# Mutating a helical minibinder against a HigA antidote protein

A lone cysteine, close to a pair of glutamates on the same helix, marked the binding site on the target, a HigA family addiction module antidote protein from Sutterellaceae. All structures and binding effects here were model predictions, and experiments might show something different.

Target sequence: MAKIFNPPHPGSILSEELECLGVSAREFARNLGVSASSITRILNESSPITPEMAVRIAAAISGPEPETWVSMQSDYDTWQAEQRIDVSHIRRYTLTETPETLPTR

Starting binder, 74 residues: PSMEEIKAAFVKKGNELINKVFALIQNGAPREEILAKLNELRKHLEDMIRVLGPEEPELKIQIKIYEWLESKVQ

The two are predicted to dock like this:
Amino acid sequence: MAKIFNPPHPGSILSEELECLGVSAREFARNLGVSASSITRILNESSPITPEMAVRIAAAISGPEPETWVSMQSDYDTWQAEQRIDVSHIRRYTLTETPETLPTR
Amino acid sequence: PSMEEIKAAFVKKGNELINKVFALIQNGAPREEILAKLNELRKHLEDMIRVLGPEEPELKIQIKIYEWLESKVQ
Repeated sequence: MAKIFNPPHPGSILSEELECLGVSAREFARNLGVSASSITRILNESSPITPEMAVRIAAAISGPEPETWVSMQSDYDTWQAEQRIDVSHIRRYTLTETPETLPTR
Repeated sequence: PSMEEIKAAFVKKGNELINKVFALIQNGAPREEILAKLNELRKHLEDMIRVLGPEEPELKIQIKIYEWLESKVQ
């Protein structure tokens, strides 16, 4: 099964939504009760959409539910981490096999 | 109904289908059921192209989300 690869940051979708609505990042931040820099970082794809922010976004914009925003972000973050993290030195734990035989008596 | 009302109805239906597909995935519905709803969404997006044109911004957004949903099922 193919994994999701290079999924989009949900900030790109949010950016297009705000463009369609004619709403600036500053106005959007004011409506949500957050700093303008918080919104700008999401739109620039340098900060994640957190669950709290997903709830705020979904309250303001018809479309994806909070869980959808979070799932998009999770897919993006996981894929980015997989590209960045070297795991070749990490030992996988397994159930130890019982000794093949015990001395019989 | 005005063109704006027609657009709004198409976008609303598209969002409802998107949300239904996501819910089916999250609830572990059978793959066949998920694919059927994905196909329903795809046909709806094709209708939006026919009626509103391929450059409609809200359509482009829903296509991106559709593609993401499709990749989660594959």

At the start, helix 3 of the binder laid Pro57 and Glu58 against that cysteine, target Cys20. Binder Ile61 rested on target Glu16 and Glu17, Lys64 paired with target Glu16, and Ile65 touched target Ile13. Farther along, binder Trp68 and Lys72 both reached target Ser71 and Asp75. From binder helix 1, Asn15, Asn19 and Phe22 met the target stretch between Gly63 and Ser71.

A script chose the mutations, all in the binder. Each mutant was made from, and compared with, the best design so far, called the incumbent.

## Glu58→Met, Lys72→Arg and Gln74→Leu

Together, these mutations were predicted to leave binding about unchanged. Met58 lay on target Cys20 as the glutamate had, and Arg72 kept the hydrogen bond to target Ser71 and the salt bridge to target Asp75. Position 74 only grazed the target's N-terminus either way. Elsewhere, binder Asn19 lost its hydrogen bond to the backbone of target Gly63. The starting design remained the incumbent.

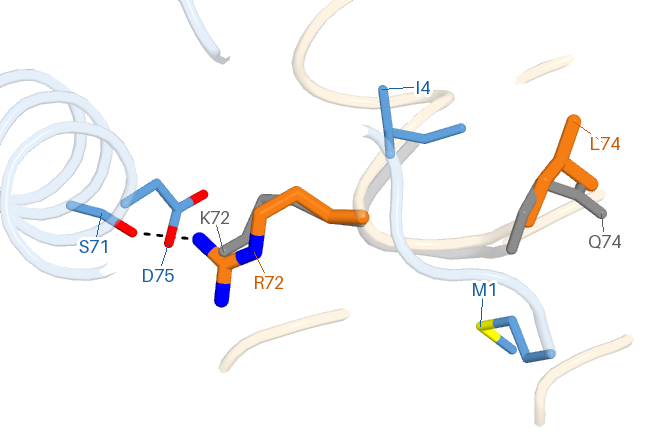
Lys72→Arg and Gln74→Leu, with old side chains in gray, new ones in orange, and target Met1, Ile4, Ser71 and Asp75 in blue. Each close-up shows one of several predicted models, with close polar atoms joined by dashes; the discussion ignores those that don't recur across predictions.

## Trp68→Phe

This mutation was predicted to diminish binding greatly. The tryptophan had covered target Thr68, Ser71 and Met72 and donated a hydrogen bond to target Asp75. Phenylalanine stayed on much the same patch, but it had no ring NH to donate and fell short of target Thr68. Losing those interactions with little in return probably explained the cost.

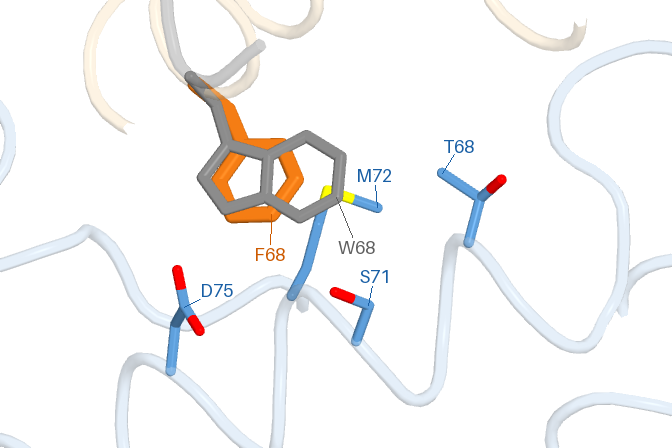
Trp68→Phe beside target Thr68, Ser71, Met72 and Asp75.

## Lys72→Met

Methionine here was predicted to be very harmful. The lysine had formed a salt bridge with target Asp75 and a hydrogen bond with target Ser71. The mutant could not be placed reliably on the target, so its contacts were unknown. Since arginine had been tolerated, the missing positive charge was the likely cause.

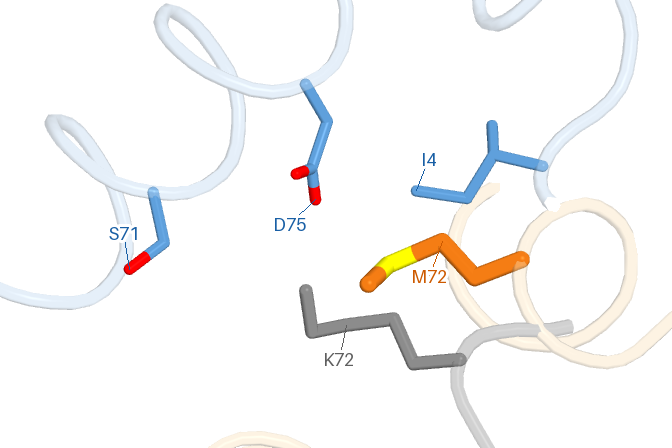
Lys72→Met with target Ile4, Ser71 and Asp75.

## Ile61→His

The change to histidine was predicted to destabilize the complex severely. Isoleucine had rested against target Glu16 and Glu17, and no trustworthy arrangement emerged for the mutant. A flat, polar ring may have fitted poorly where a branched hydrocarbon had met the target helix.

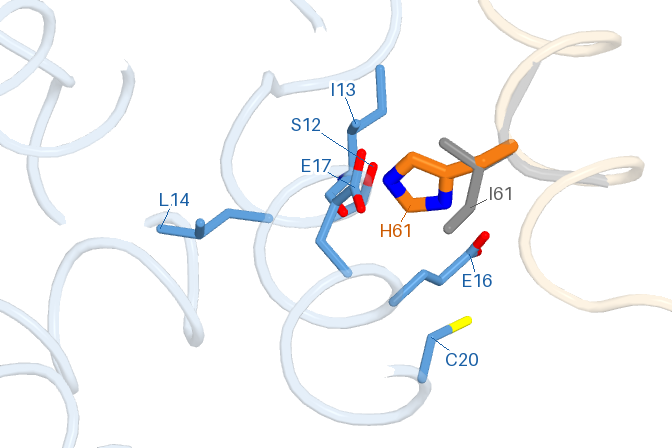
Ile61→His, laid onto the earlier design's pose, near target Ile13, Glu16, Glu17 and Cys20.

## Glu58→Trp

Tryptophan at this position was predicted to boost binding. Where the glutamate had touched only target Cys20, the indole spread over target Glu17, Cys20 and Leu21, and binder Ile65 gained contact with target Pro64. An aromatic ring plausibly suited this partly nonpolar patch better than a carboxylate near the target's own acids. The mutant became the incumbent, carrying Trp58 forward.

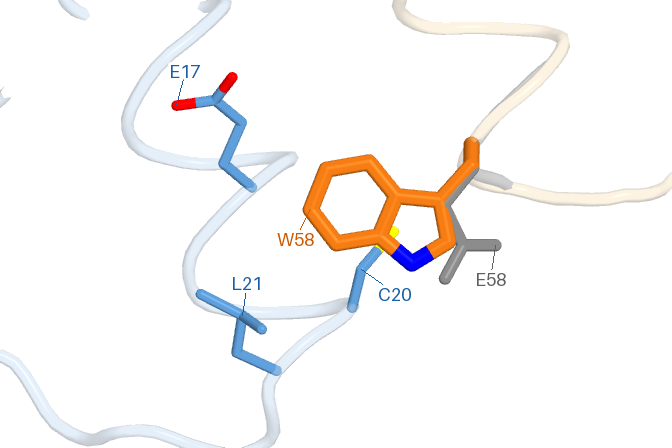
Glu58→Trp beside target Glu17, Cys20 and Leu21.

## Asn15→Gly, Phe22→Val and Ile65→Ala

Shrinking these three side chains was predicted to diminish binding sharply. Gly15 gave up a hydrogen bond to the backbone of target Ser62 and contact with target Gly63. Val22 still reached target Thr68 but lost Glu67 and Ser71, while Ala65 withdrew from target Ile13 and Pro64. Packing thinned on both binder helices at once, so no single mutation could be blamed.

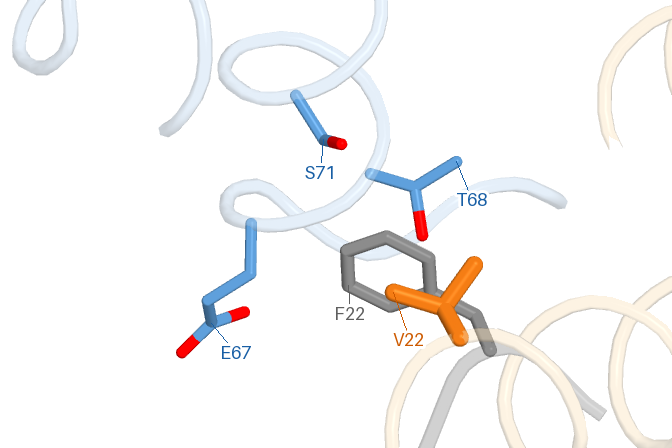
Phe22→Val with target Glu67, Thr68 and Ser71.

## Asn15→Tyr

This helix 1 mutation was predicted to stabilize the complex. Tyrosine traded the hydrogen bond to the backbone of target Ser62 for one to target Glu17, and lay across target Gly63 and Pro64. Its ring and hydroxyl seemed suited to covering the loop while reaching the neighboring helix.

Binder Asn19 also gained a hydrogen bond to the backbone of target Glu65, and binder Trp68 settled against target Asp75, though binder Ile65 lost target Pro64. Tyr15 joined Trp58 in the incumbent.

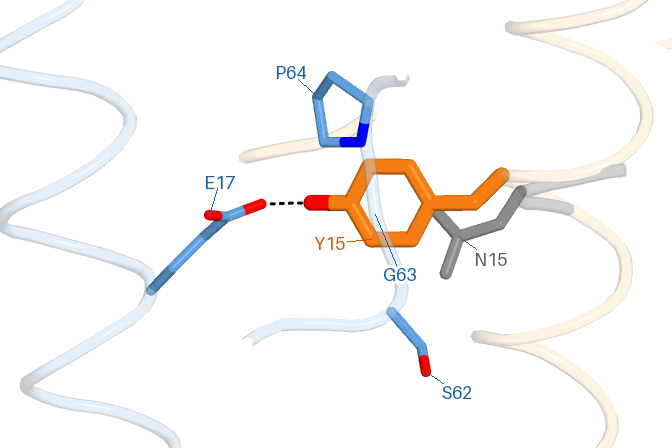
Asn15→Tyr among target Glu17, Ser62, Gly63 and Pro64.

## Pro57→Met, Trp58→Met and Ile61→Trp

This combination was predicted to be strongly harmful. Both methionines touched target Cys20, but position 58 lost target Glu17 and Leu21, and Trp61 kept target Glu17 while losing Glu16. The contacts just gained by binder Asn19 and Trp68 also disappeared. Removing the ring at 58 and adding bulk at 61 could each have contributed.

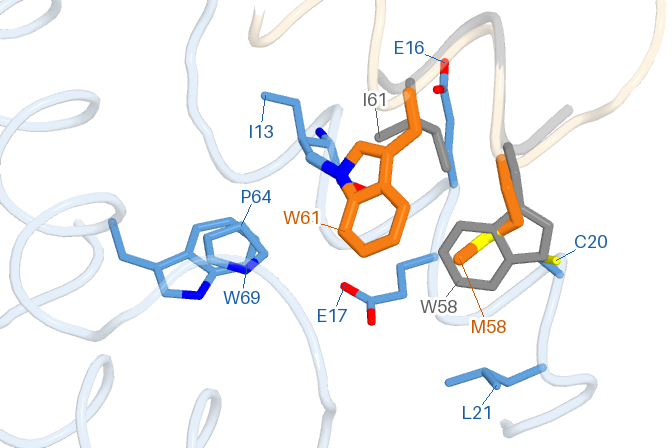
Ile61→Trp and Trp58→Met near target Ile13, Glu16, Glu17, Cys20 and Leu21.

## Ile61→Met, Ile65→Leu and Lys72→Ala

These mutations were predicted to destabilize the complex greatly. Met61 and Leu65 kept their predecessors' partners. Ala72 lost the salt bridge to target Asp75, instead touching target Ile4 and making a backbone hydrogen bond with target Lys3. Packing also shifted around binder Asn19, Phe22, Lys64 and Trp68. The lost charge was the leading suspect, given Lys72→Met, although this mutant did not isolate it.

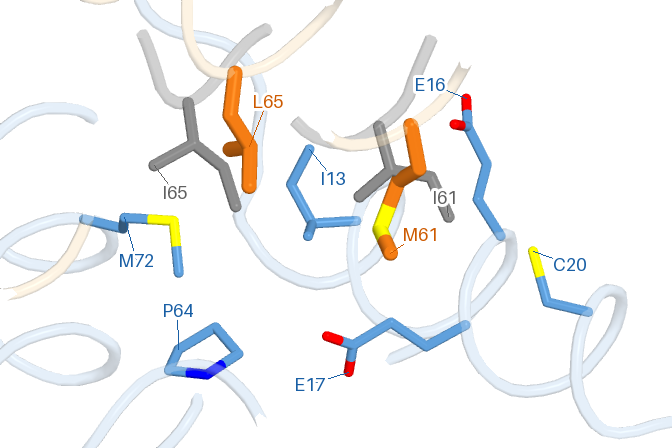
Ile61→Met and Ile65→Leu with target Ile13, Glu16, Glu17, Cys20, Pro64 and Met72.

## Lys12→Leu, Gln26→Arg and Trp68→Ile

As a set, these were predicted to boost binding. On helix 1, neither Lys12 nor Gln26 had made lasting contact, whereas Leu12 brushed target Ser62 and Arg26 formed a salt bridge with target Glu65 while leaning on Glu67. Ile68 left the tryptophan's patch, including its hydrogen bond to target Asp75, for nonpolar target Ile4 and Pro8.

Binder Asn19 gained packing with target Pro64, as did binder Lys72 with target Asp75, and binder Phe22 exchanged target Glu67 for Met72. Tryptophan was thus dispensable in this setting. The new salt bridge or the relocated packing may have supplied compensation that Trp68→Phe lacked, but the credit could not be divided. All three mutations entered the incumbent.

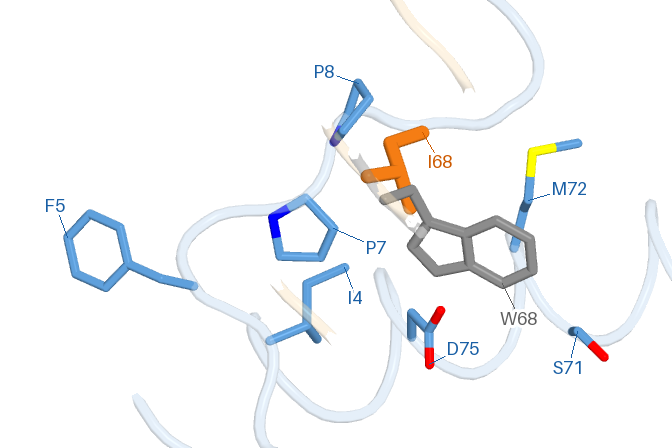
Trp68→Ile among target Ile4, Phe5, Pro8, Ser71, Met72 and Asp75.

## Phe22→Asn

Replacing this ring with an amide was predicted to be harmless. Phenylalanine had lain against target Thr68, Ser71 and Met72. Asparagine kept the packing with target Thr68 and hydrogen-bonded to both it and target Ser71. Polar bonds apparently made up for the lost surface, but without a gain the incumbent kept Phe22.

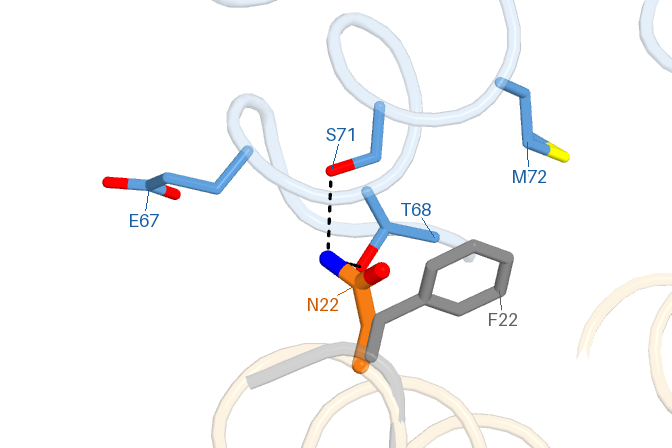
Phe22→Asn beside target Glu67, Thr68, Ser71 and Met72.

## Phe22→His, Ile61→Leu and Lys72→Leu

The three changes were predicted to diminish binding steeply. His22 retained only target Thr68, while Leu61 added target Ile13 to the existing glutamate contacts. Leu72 stayed on target Ile4 but could not pair with target Asp75. Once more a large loss accompanied an uncharged residue at 72, though the other mutations may have shared in it.

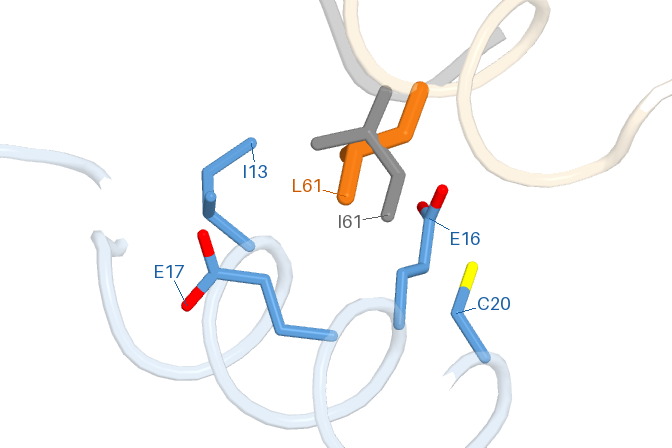
Ile61→Leu with target Ile13, Glu16, Glu17 and Cys20.

## Trp58→Tyr

The smaller aromatic was predicted to neither boost nor diminish binding. Tyrosine held on to target Cys20 but no longer reached target Glu17 or Leu21. This suggested that the earlier benefit of tryptophan owed more to having a ring over the cysteine than to its wider reach. Trp58 stayed in the incumbent.

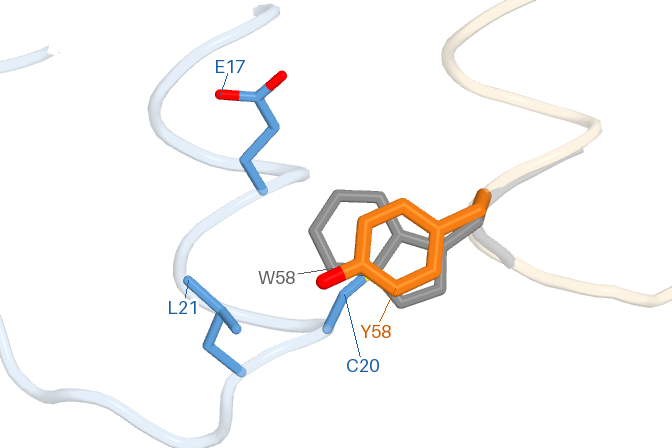
Trp58→Tyr beside target Glu17, Cys20 and Leu21.

## Ser71→Lys

Lysine near the end of helix 3 was predicted to have no appreciable effect. Binder Ser71 had only skimmed target Lys3, Ile4 and Phe5, and the longer side chain lay against target Lys3 and Phe5. Extra contact with this terminal loop seemed to be worth little, and the mutation was not kept.

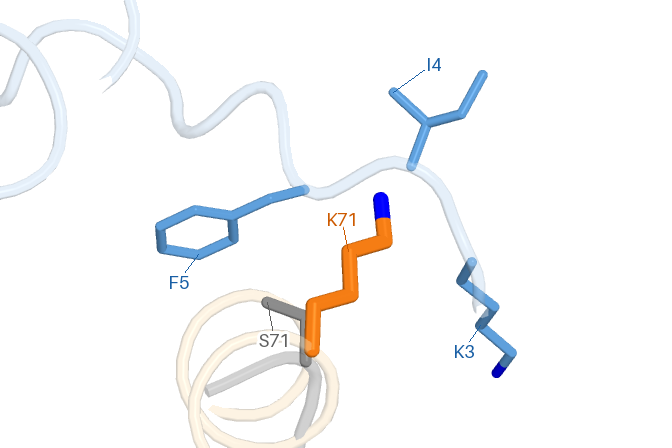
Binder Ser71→Lys alongside target Lys3, Ile4 and Phe5.

## Asn19→Asp

This mutation was predicted to be harmless, though not helpful. Aspartate preserved the packing on target Pro64 and Glu65 and the hydrogen bonds to target Thr68 and the Glu65 backbone. It lost the bond to target Gly63 and brought a like charge near target Glu65. A new hydrogen bond from binder Arg26 to target Ser71 may have offset those costs. Asn19 was retained.

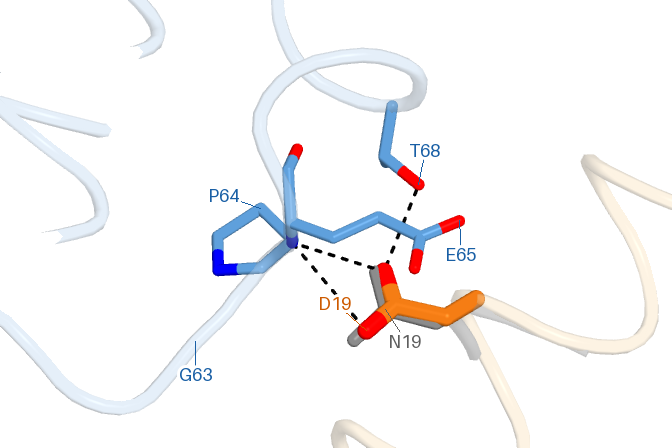
Asn19→Asp with target Gly63, Pro64, Glu65 and Thr68.

## Ser71→Glu

With glutamate here, the complex was predicted to be about as stable as before. The serine's glancing contact gave way to packing on target Ile4 and Phe5 and a hydrogen bond to the latter's backbone. The contacts did not explain why this brought no gain. The incumbent was unchanged.

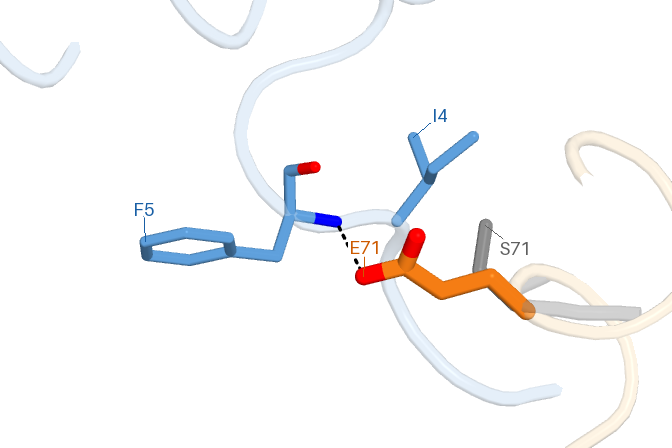
Binder Ser71→Glu next to target Ile4 and Phe5.

## Tyr15→Asn, Ile65→Asn and Val73→Ile

This set was predicted to be highly harmful. Its placement on the target was too uncertain to show new contacts. It removed the tyrosine that had linked target Glu17 with the Gly63–Pro64 loop, and put a polar amide where isoleucine had met target Ile13. Both seemed likelier causes than the change at Val73, which had hardly reached target Ala2.

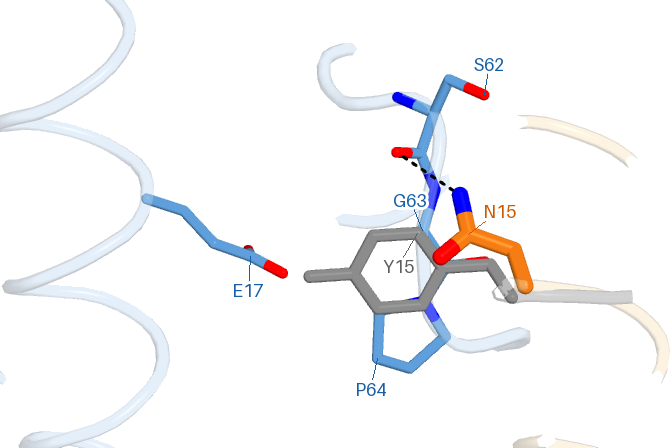
Tyr15→Asn with target Glu17, Ser62, Gly63 and Pro64.

## Phe22→Tyr

Adding a hydroxyl to this ring was predicted to leave binding essentially the same. Tyrosine covered target Thr68, Ser71 and Met72 just as phenylalanine had, and made no new hydrogen bond to the target. The incumbent stood.

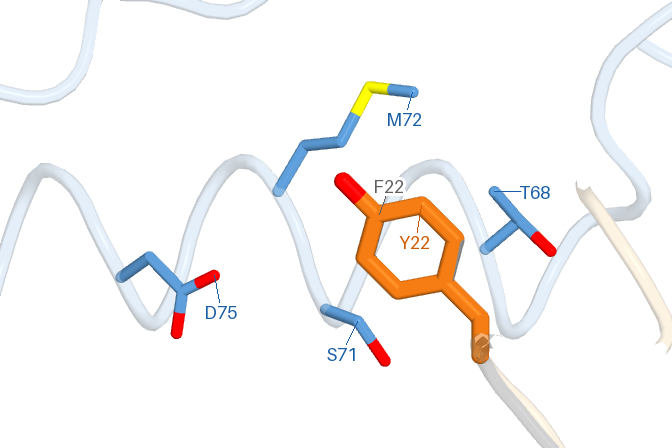
Phe22→Tyr beside target Thr68, Ser71, Met72 and Asp75.

## The final design and the target's preferences

The best design carried Lys12→Leu, Asn15→Tyr, Gln26→Arg, Glu58→Trp and Trp68→Ile. Together they were predicted to boost binding greatly over the start, and the interface was modelled with confidence.

Final sequence: PSMEEIKAAFVLKGYELINKVFALIRNGAPREEILAKLNELRKHLEDMIRVLGPEEPWLKIQIKIYEILESKVQ

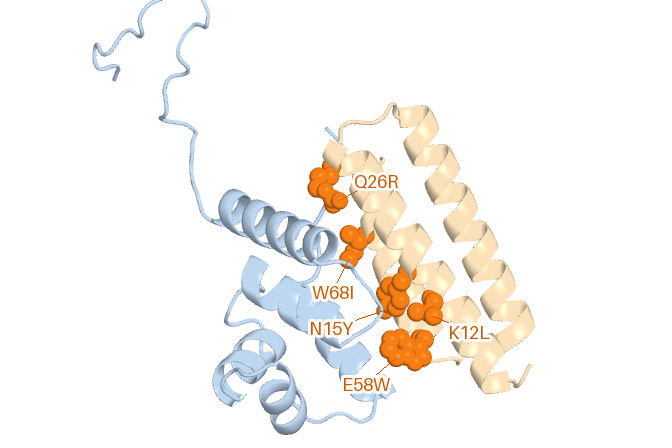
The whole final complex, with the target in pale blue, the binder in pale orange, and side chains that differ from the start as orange spheres.

On binder helix 3, the predictions favored a positive charge at 72 facing target Asp75, and tryptophan or tyrosine at 58 over target Cys20. Between them, the favored design kept isoleucine at 61 against target Glu16 and Glu17, and at 65 against target Ile13. Binder Lys64 paired with target Glu16 but was never varied. Position 68 depended on context: tryptophan was strongly preferred to phenylalanine, yet isoleucine on target Ile4 and Pro8 served well alongside binder Leu12 and Arg26.

On helix 1, the predictions favored tyrosine at 15, spanning target Glu17 and the Gly63–Pro64 loop. Arginine at 26 complemented target Glu65, although its effect was never isolated. Position 19 accepted either asparagine or aspartate as a hydrogen-bonding partner, and 22 accepted phenylalanine, tyrosine or asparagine.

The changes most clearly predicted to be harmful were removing the charge at 72, placing histidine at 61 and swapping tryptophan for phenylalanine at 68. Combinations that shrank several interface side chains, put tryptophan at 61 or made 65 polar were also disfavored, while extra contacts from binder position 71 brought no predicted benefit with either charge.